# Reshaping a Minibinder Against a Caulobacter Esterase

Our target is an SGNH hydrolase-type esterase domain-containing protein from Caulobacter sp. Root655, possibly just one domain of it: MKAINLGGGGKASPWGVSMLPRVVAARPDIVLVEFSVNDADIRLGVSLEQSRANARRIVDELKRRCPGVRICLMTMSPVLGVKALLRPMLGAYYDVWRAVAAESRVELIDIYPLWRRQSAARLRAMIPDGTHPTDAAALAITLPAVEHALSR

Our starting binder has 69 residues: MRRRSLRIVVLNLFSASRRGRRRTSRNFLALARRVFPGVDVELIVLSADDDAGVTATVDDDGVLRLDFR

Backbone model:
């Protein structure tokens, strides 16, 4: 029996590219895309150059196949503890996705700075496994930023 | 007939756990309804457990509706 996938484990930008036909088939009005935190995981083998190319391909394909679609690229929370050791260049991956948003003239929802305002003790409580914020933390930080961006 | 729904695709934004994904989808849909009042919002969450690339909506009771295309 194959293990049931419980979420974003192993879900980096190459998977995002493979999902493009399904995204296009959904005929979206708005697409929110975040892969930068997982692209940074050295176990997944996604270089900065590949992360940039995948981000550009996702944007370019969506613009071409879904005219008028609103595309929002995103950064995400810090990563803590052991999980941070697996992502030694996390900031550089966030910078790649910020740069692609600017160069492609699509929206950016830059979550990372909002999380960095929190104290180290609060971050440890809010991200107990080092990578996945609690639902309460997401409600307090991530979702209000998304709401503000979508309201524009 | 005028457009009846707004389709929002969320690619890889949710929790790794199934319980966390369900809760986050509910909260995101509530957020989308605040931003787009009076519009039917379809939230489509694509993850590794969405083998068919289906659309998913969360209604007022938190029930996911899947629509295959």
């Amino acid at each position: 029996m194959k293990a049931i996938n419980l979420g974003g484990g192993g879900k980096a930008s190459p998977w995002g590219v493979s999902m493009l036909p399904r995204v296009v088939a959904a005929r979206p009005d708005i697409v929110l895309v975040e892969f930068s935190v997982n692209d940074a995981d050295i176990r997944l083998g996604v270089s900065l150059e590949q992360s940039r190319a995948n981000a550009r391909r996702i944007v370019d394909e969506l613009k071409r196949r879904c005219p008028g679609v609103r595309i929002c690229l995103m950064t995400m929370s810090p990563v803590l503890g052991v999980k941070a050791l697996l992502r030694p260049m996390l900031g550089a991956y966030y910078d790649v996705w910020r740069a692609v948003a600017a160069e492609s003239r699509v929206e950016l929802i830059d979550i990372y700075p909002l999380w960095r305002r929190q104290s180290a003790a609060r971050l440890r409580a809010m991200i107990p496994d080092g990578t996945h914020p609690t639902d309460a933390a997401a409600l307090a930080i991530t979702l209000p930023a998304v709401e503000h961006a979508l309201s524009r | 007939m005028r457009r009846r729904s707004l389709r929002i695709v969320v690619l890889n934004l949710f929790s790794a756990s199934r319980r966390g994904r369900r809760r986050t989808s509910r909260n995101f849909l509530a957020l989308a309804r605040r931003v787009f009042p009076g519009v039917d919002v379809e939230l489509i969450v694509l993850s590794a457990d969405d083998d068919a690339g289906v659309t998913a909506t969360v209604d007022d009771d938190g029930v996911l509706r899947l629509d295959f295309r």

Let's look at the site. The binder's first strand pairs, backbone to backbone, with the target's strand from Ile30 to Glu34. On one side, the binder's helix lies along the target's surface from Asp135 to Ser151. On the other, its second strand meets the target's Met19, Arg22 and Val23.

Everything that follows, structures and outcomes alike, is computed rather than measured. At each step, a script makes one or more swaps in the working design, the best binder so far, and we compare the two.

## Arginine 34 to tyrosine, aspartate 49 to proline

With these two swaps, predicted affinity falls. The binder's Arg34 forms a salt bridge with the target's Glu147, which tyrosine cannot do, while Asp49 only grazes the target's Gly7. The variant has no reliable placement, so we cannot separate the lost charge from the stiffer loop. We keep the starting design.

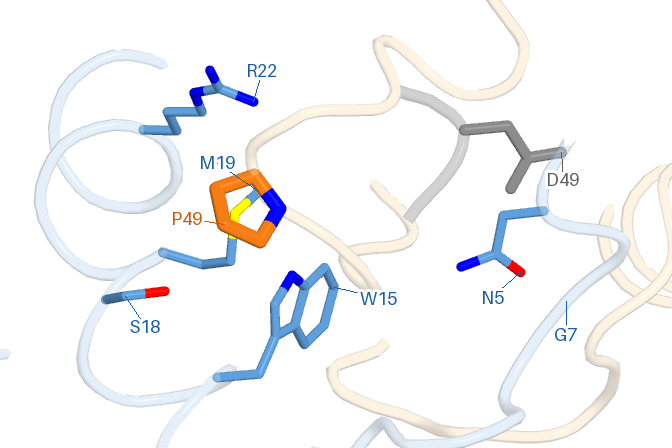
Aspartate 49 to proline, overlaid on the earlier pose near the target's Gly7 and Trp15, with the old side chain gray, the new one orange and target residues blue. The close-ups each come from a single predicted structure, whose polar contacts are dashed; the text follows the consensus of the predictions, so the two can differ.

## Leucine 6 to proline

Predicted affinity falls with this swap. Leu6 rests against the target's Asp29 at the start of the paired strand. Proline lacks a backbone NH and fits strands poorly, which may be why no dependable pose emerges. Leucine stays.

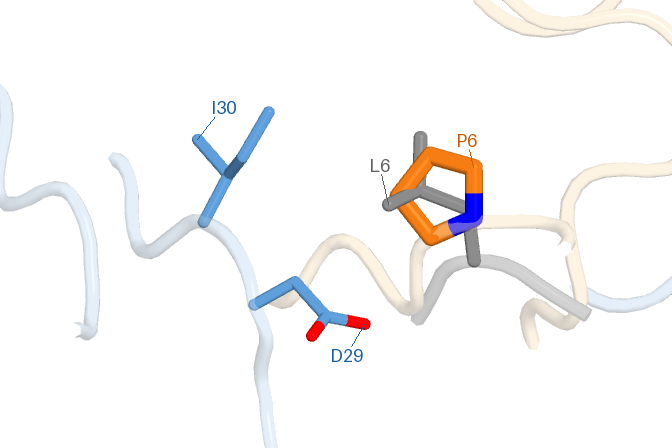
Leucine 6 to proline, beside the target's Asp29 and Ile30.

## Asparagine 12 to glutamine, alanine 16 to glutamine

Here predicted affinity holds about level. In this binder loop, Gln12 keeps asparagine's contacts with the target's Lys11 and Phe35 but loses its hydrogen bond to the Glu34 backbone. Gln16 stays against the target's His132 and adds a hydrogen bond to Asp129. Loss and gain may cancel, and we adopt neither swap.

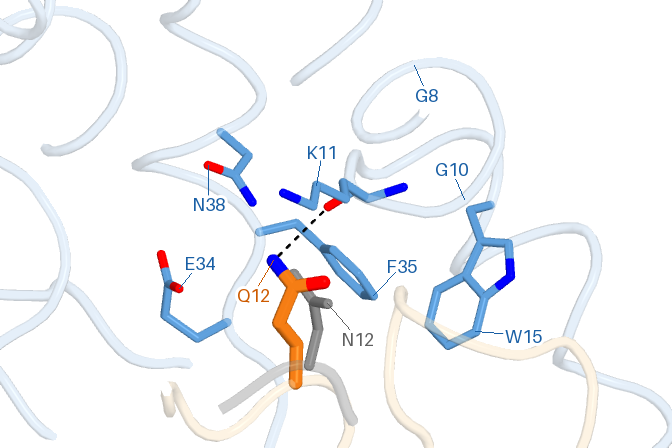
Asparagine 12 to glutamine, near the target's Lys11, Glu34 and Phe35.

## Glycine 20 to glutamine

Predicted affinity rises sharply. Glycine, in the binder's helix, hardly reaches the target's Asp135. Glutamine hydrogen-bonds to that residue and to the backbone of the target's Pro133, and the pose shifts. The amide seems to satisfy polar groups that glycine leaves unpartnered, and it should also suit a helix better. This becomes the working design.

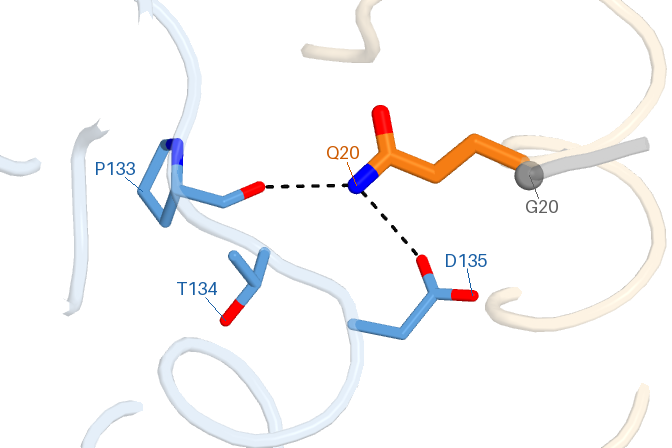
Glycine 20 to glutamine, with the target's Pro133, Thr134 and Asp135.

## Serine 5 to proline, alanine 48 to glycine

These loop swaps leave predicted affinity much the same. Position 5 only brushes the target's Asp29 either way. Glycine gives up most of Ala48's packing against the target's Lys11 and Trp15, so that contact appears to matter little. The working design stands.

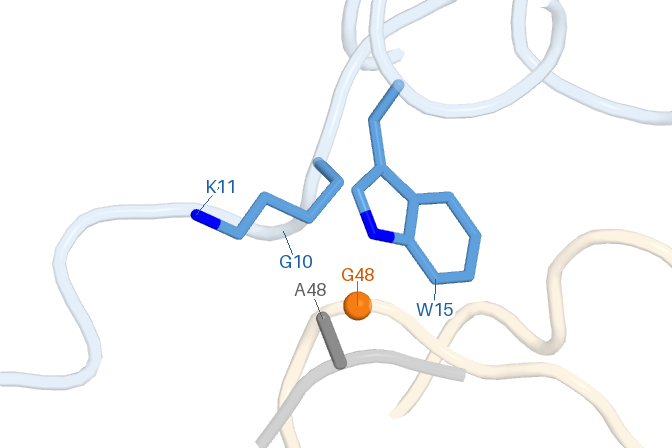
Alanine 48 to glycine, near the target's Lys11 and Trp15.

## Leucine 31 to valine, leucine 46 to isoleucine

With this pair, predicted affinity rises. Leu46, on the second strand, is by now only skimming the target's Trp15 and Val23. Isoleucine settles against both, plus Met19 and Arg22, and its branched shape suits a strand. In the helix, Val31 keeps the target's Glu147 but releases Leu143, which the binder's Asn27 and Phe28 pick up as the pose shifts. Better packing is a plausible cause, though neither swap is tested alone. We carry both forward.

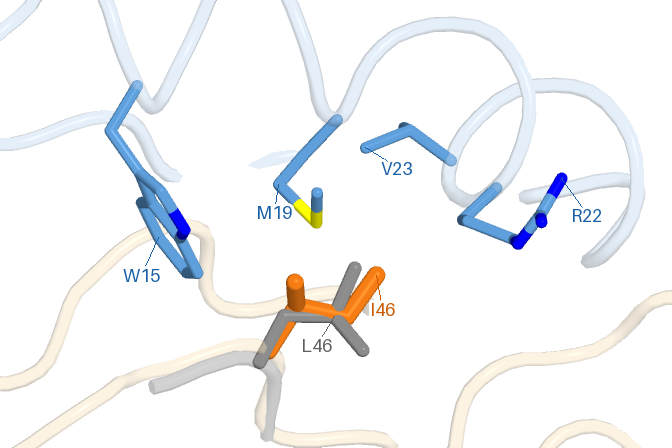
Leucine 46 to isoleucine, with the target's Trp15, Met19, Arg22 and Val23.

## Glutamate 42 to lysine

Predicted affinity barely moves. Neither side chain makes lasting contact with the target from this second-strand position, which probably explains why reversing the charge does so little. Glutamate stays.

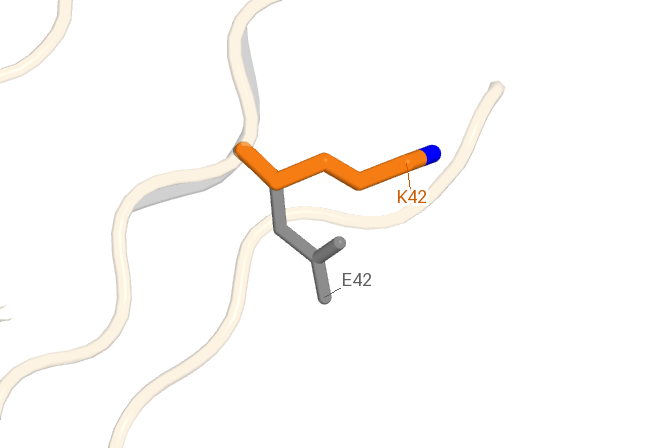
Glutamate 42 to lysine, with no target residue close enough to draw.

## Leucine 11 to valine

This time predicted affinity falls. Valine keeps leucine's backbone pairing and its contacts with the target's Val23, Val33 and Phe35. But the pose shifts, and the binder's Val9 loses the target's Val23 and Val31. The shorter side chain may fit this hydrophobic patch only at its neighbor's expense. We retain leucine.

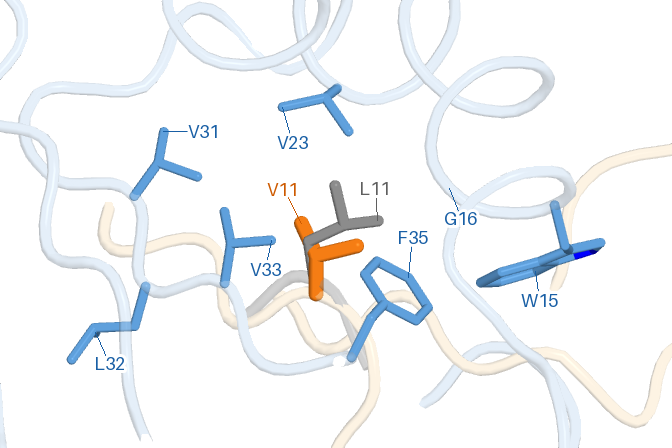
Leucine 11 to valine, among the target's Val23, Val33 and Phe35.

## Leucine 11 to tyrosine, alanine 48 to proline, aspartate 51 to glutamate

Together, these swaps make predicted affinity fall. Tyr11 keeps leucine's partners, reaches the target's Val31 and Ile58, and hydrogen-bonds to the Gly16 backbone. Pro48 packs as alanine does, and position 51 remains out of steady contact. The added contacts do not explain the decline, although the shifted pose could reflect strain from the larger ring. We keep none of them.

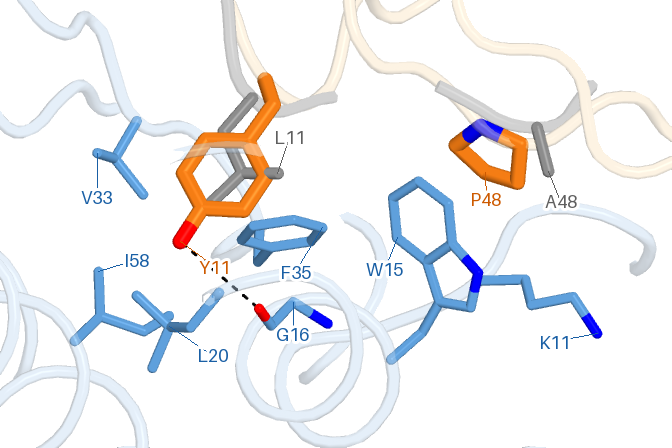
Leucine 11 to tyrosine and alanine 48 to proline, near the target's Lys11, Trp15, Gly16 and Ile58.

## Threonine 57 to valine, valine 63 to asparagine

Predicted affinity is essentially unchanged. These residues sit on the binder's third and fourth strands, with no persistent target contact before or after. The pose shifts, but the working design remains.

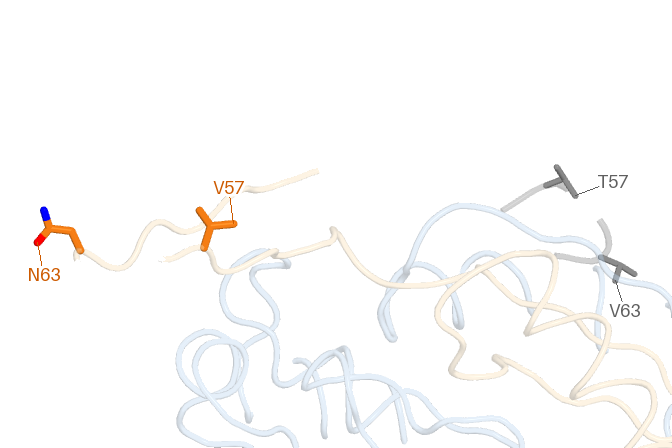
Threonine 57 to valine and valine 63 to asparagine, with the old binder overlaid on the new pose and no target residue within drawing range.

## Leucine 11 to aspartate, phenylalanine 36 to leucine

Predicted affinity falls steeply here. Aspartate puts a charge where Leu11 meets the target's hydrophobic patch, and leucine removes the Phe36 ring that lies against the target's Ile30 and Leu150. The variant cannot be placed with confidence. Burying a charge is a likely problem, but either swap could contribute, and both are dropped.

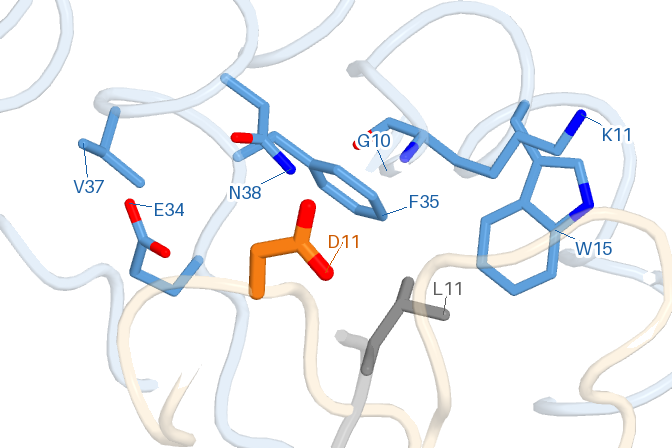
Leucine 11 to aspartate, overlaid on the earlier pose near the target's Trp15, Glu34 and Phe35.

## Arginine 7 to tryptophan

The result is a fall in predicted affinity. Arg7 lies against the target's Arg27, despite their like charges, and hydrogen-bonds to the backbone of Ala26. Tryptophan preserves the strand pairing but loses both interactions, and the binder's Val9 loses the target's Val31. Arginine's reach and hydrogen bonding apparently outweigh any repulsion, so it stays.

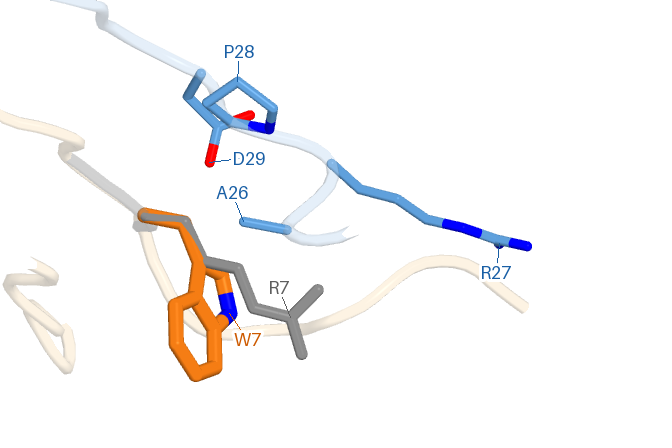
Arginine 7 to tryptophan, beside the target's Ala26, Arg27 and Asp29.

## Asparagine 27 to phenylalanine, valine 58 to isoleucine

We see a large fall in predicted affinity. Asn27, in the helix, touches the target's Leu139 and Leu143. Phenylalanine keeps Leu143 but trades Leu139 for Ala138 and Thr142, while position 58 stays off the interface. The pose shifts, and despite some new contacts, the binder's loop from Phe14 to Ala16 loses interactions with the target's His132 and Pro133. The ring may be levering that loop away, though the swaps are not separated. We discard both.

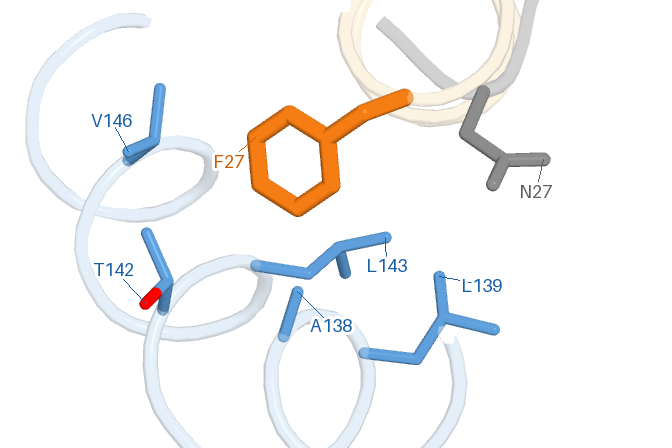
Asparagine 27 to phenylalanine, with the target's Ala138, Leu139, Thr142 and Leu143.

## Valine 9 to alanine, leucine 11 to lysine, valine 58 to threonine

Predicted affinity falls a long way. Alanine shortens Val9, which packs against the target's Val23, Pro28 and Val31, and lysine brings a charge to Leu11's hydrophobic patch. Val58 has no steady target contact to lose. With no trustworthy pose, we can only suspect the weakened packing along the first strand. The working design is unchanged.

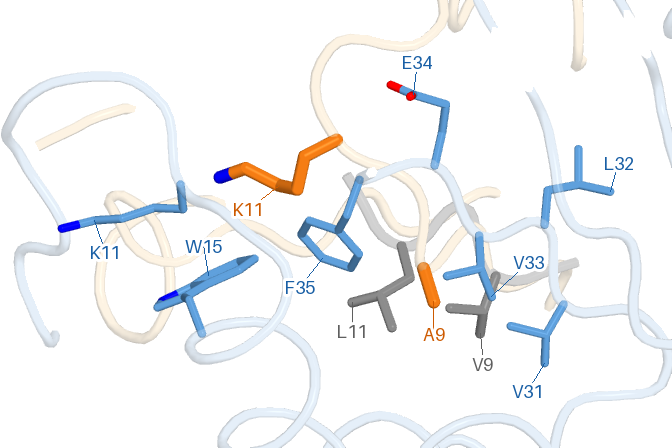
Valine 9 to alanine and leucine 11 to lysine, overlaid on the earlier pose beside the target's strand from Val31 to Phe35.

## Serine 15 to valine, threonine 24 to arginine, alanine 48 to glycine

With these swaps, predicted affinity rises. Thr24, in the helix, scarcely touches the target's Asp135. Arginine forms a salt bridge with it, hydrogen-bonds to the Pro133 backbone and packs against Ala138.

There are losses too. The binder's Gln20 gives up its hydrogen bond to the target's Asp135, and Asn27 leaves the target's Leu143. Position 15 loses a backbone hydrogen bond to the target's His132, and Gly48 again loosens contact with the target's Lys11 and Trp15. Arginine's match to the acidic site is the likeliest source of the gain, but it is not isolated. All three swaps go forward.

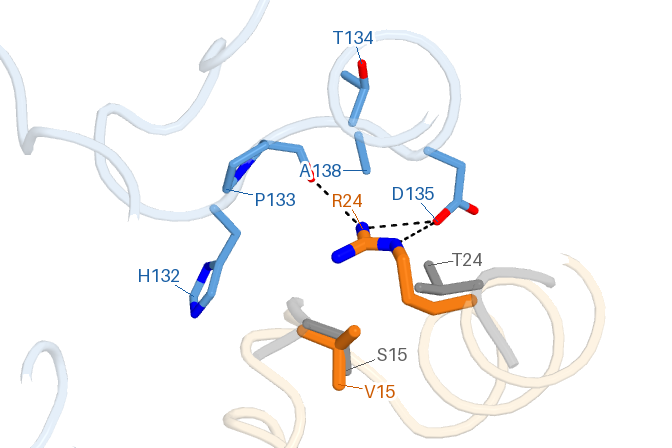
Threonine 24 to arginine and serine 15 to valine, with the target's His132, Pro133, Asp135 and Ala138.

## Serine 47 to histidine, alanine 52 to aspartate, glycine 53 to serine

Predicted affinity falls with these loop swaps. Histidine, like serine, only grazes the target's Trp15. Asp52 loses alanine's faint contact with the target's Gly9, and position 53 has no steady contact either way. The damage seems indirect: the binder's Asn12, Phe14 and Ile46 lose contacts with the target's Glu34, Asn38 and Arg22, respectively. We keep the working design.

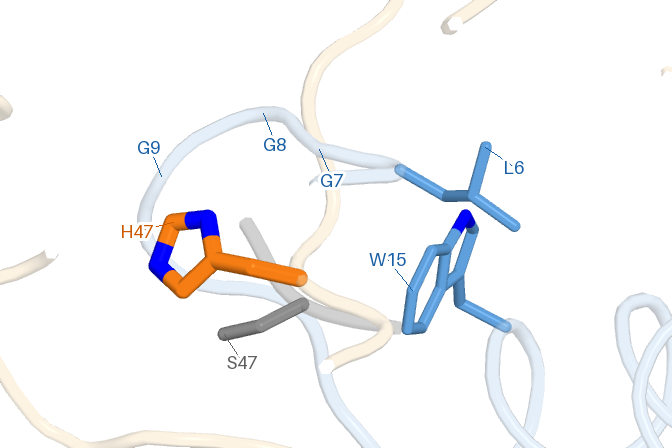
Serine 47 to histidine, near the target's Gly8, Gly9 and Trp15.

## Serine 47 to histidine, glycine 53 to serine

For this pair, predicted affinity falls, so the aspartate is not needed for a decline. His47 now packs against the target's Gly8 and hydrogen-bonds to its backbone, while Ser53 stays out of steady contact. Yet the binder's Phe14 again loses the target's Asn38. Replacing a flexible glycine might disturb the loop, but the contacts do not settle the cause. Neither swap is kept.

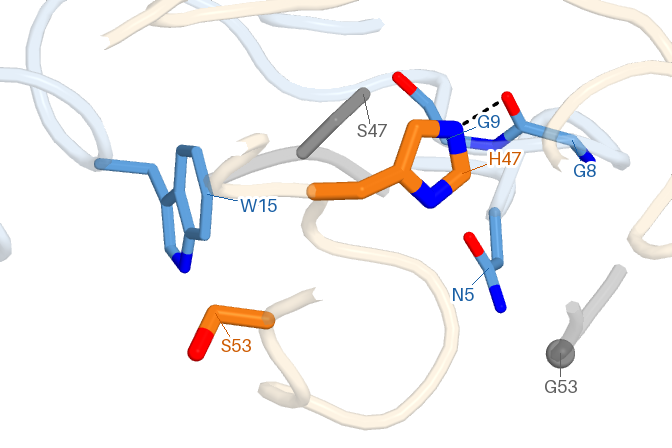
Serine 47 to histidine and glycine 53 to serine, near the target's Gly8 and Trp15.

## What this target wants

The best design carries Val15, Gln20, Arg24, Val31, Ile46 and Gly48. Its interface is confidently modelled, and its predicted affinity is far above that of the start.

Here is its sequence: MRRRSLRIVVLNLFVASRRQRRRRSRNFLAVARRVFPGVDVELIVISGDDDAGVTATVDDDGVLRLDFR

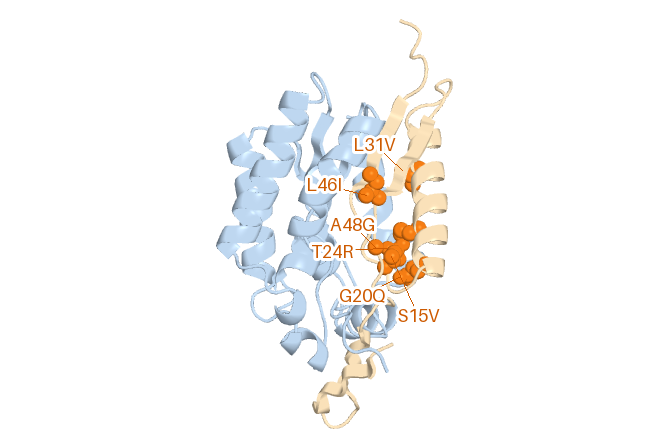
The final complex, with the target pale blue, the binder pale orange and side chains that differ from the start as orange spheres.

The predictions favor an unbroken binder strand paired with the target's Ile30 to Glu34. Along it, they favor Arg7 reaching the target's Ala26 backbone, and medium-sized hydrophobic residues at 9 and 11. Leucine outperforms valine at 11, and variants with a ring or charge there also do worse, though alongside other swaps.

In the helix, they favor long hydrogen-bond donors facing the target's Pro133 and Asp135: glutamine at 20, the clearest single gain, with arginines at 23 and 24. The favored design also keeps Arg34 paired with the target's Glu147, and Phe14, Phe28 and Phe36 packed against the target. On the second strand, it places a branched hydrophobic residue at 46 against the target's Trp15, Met19 and Val23.

The predictions argue against proline in the paired strand and, less firmly, against bulk at 27 or combining His47 with Ser53. Above all, they favor new contacts that leave the surrounding fit largely intact.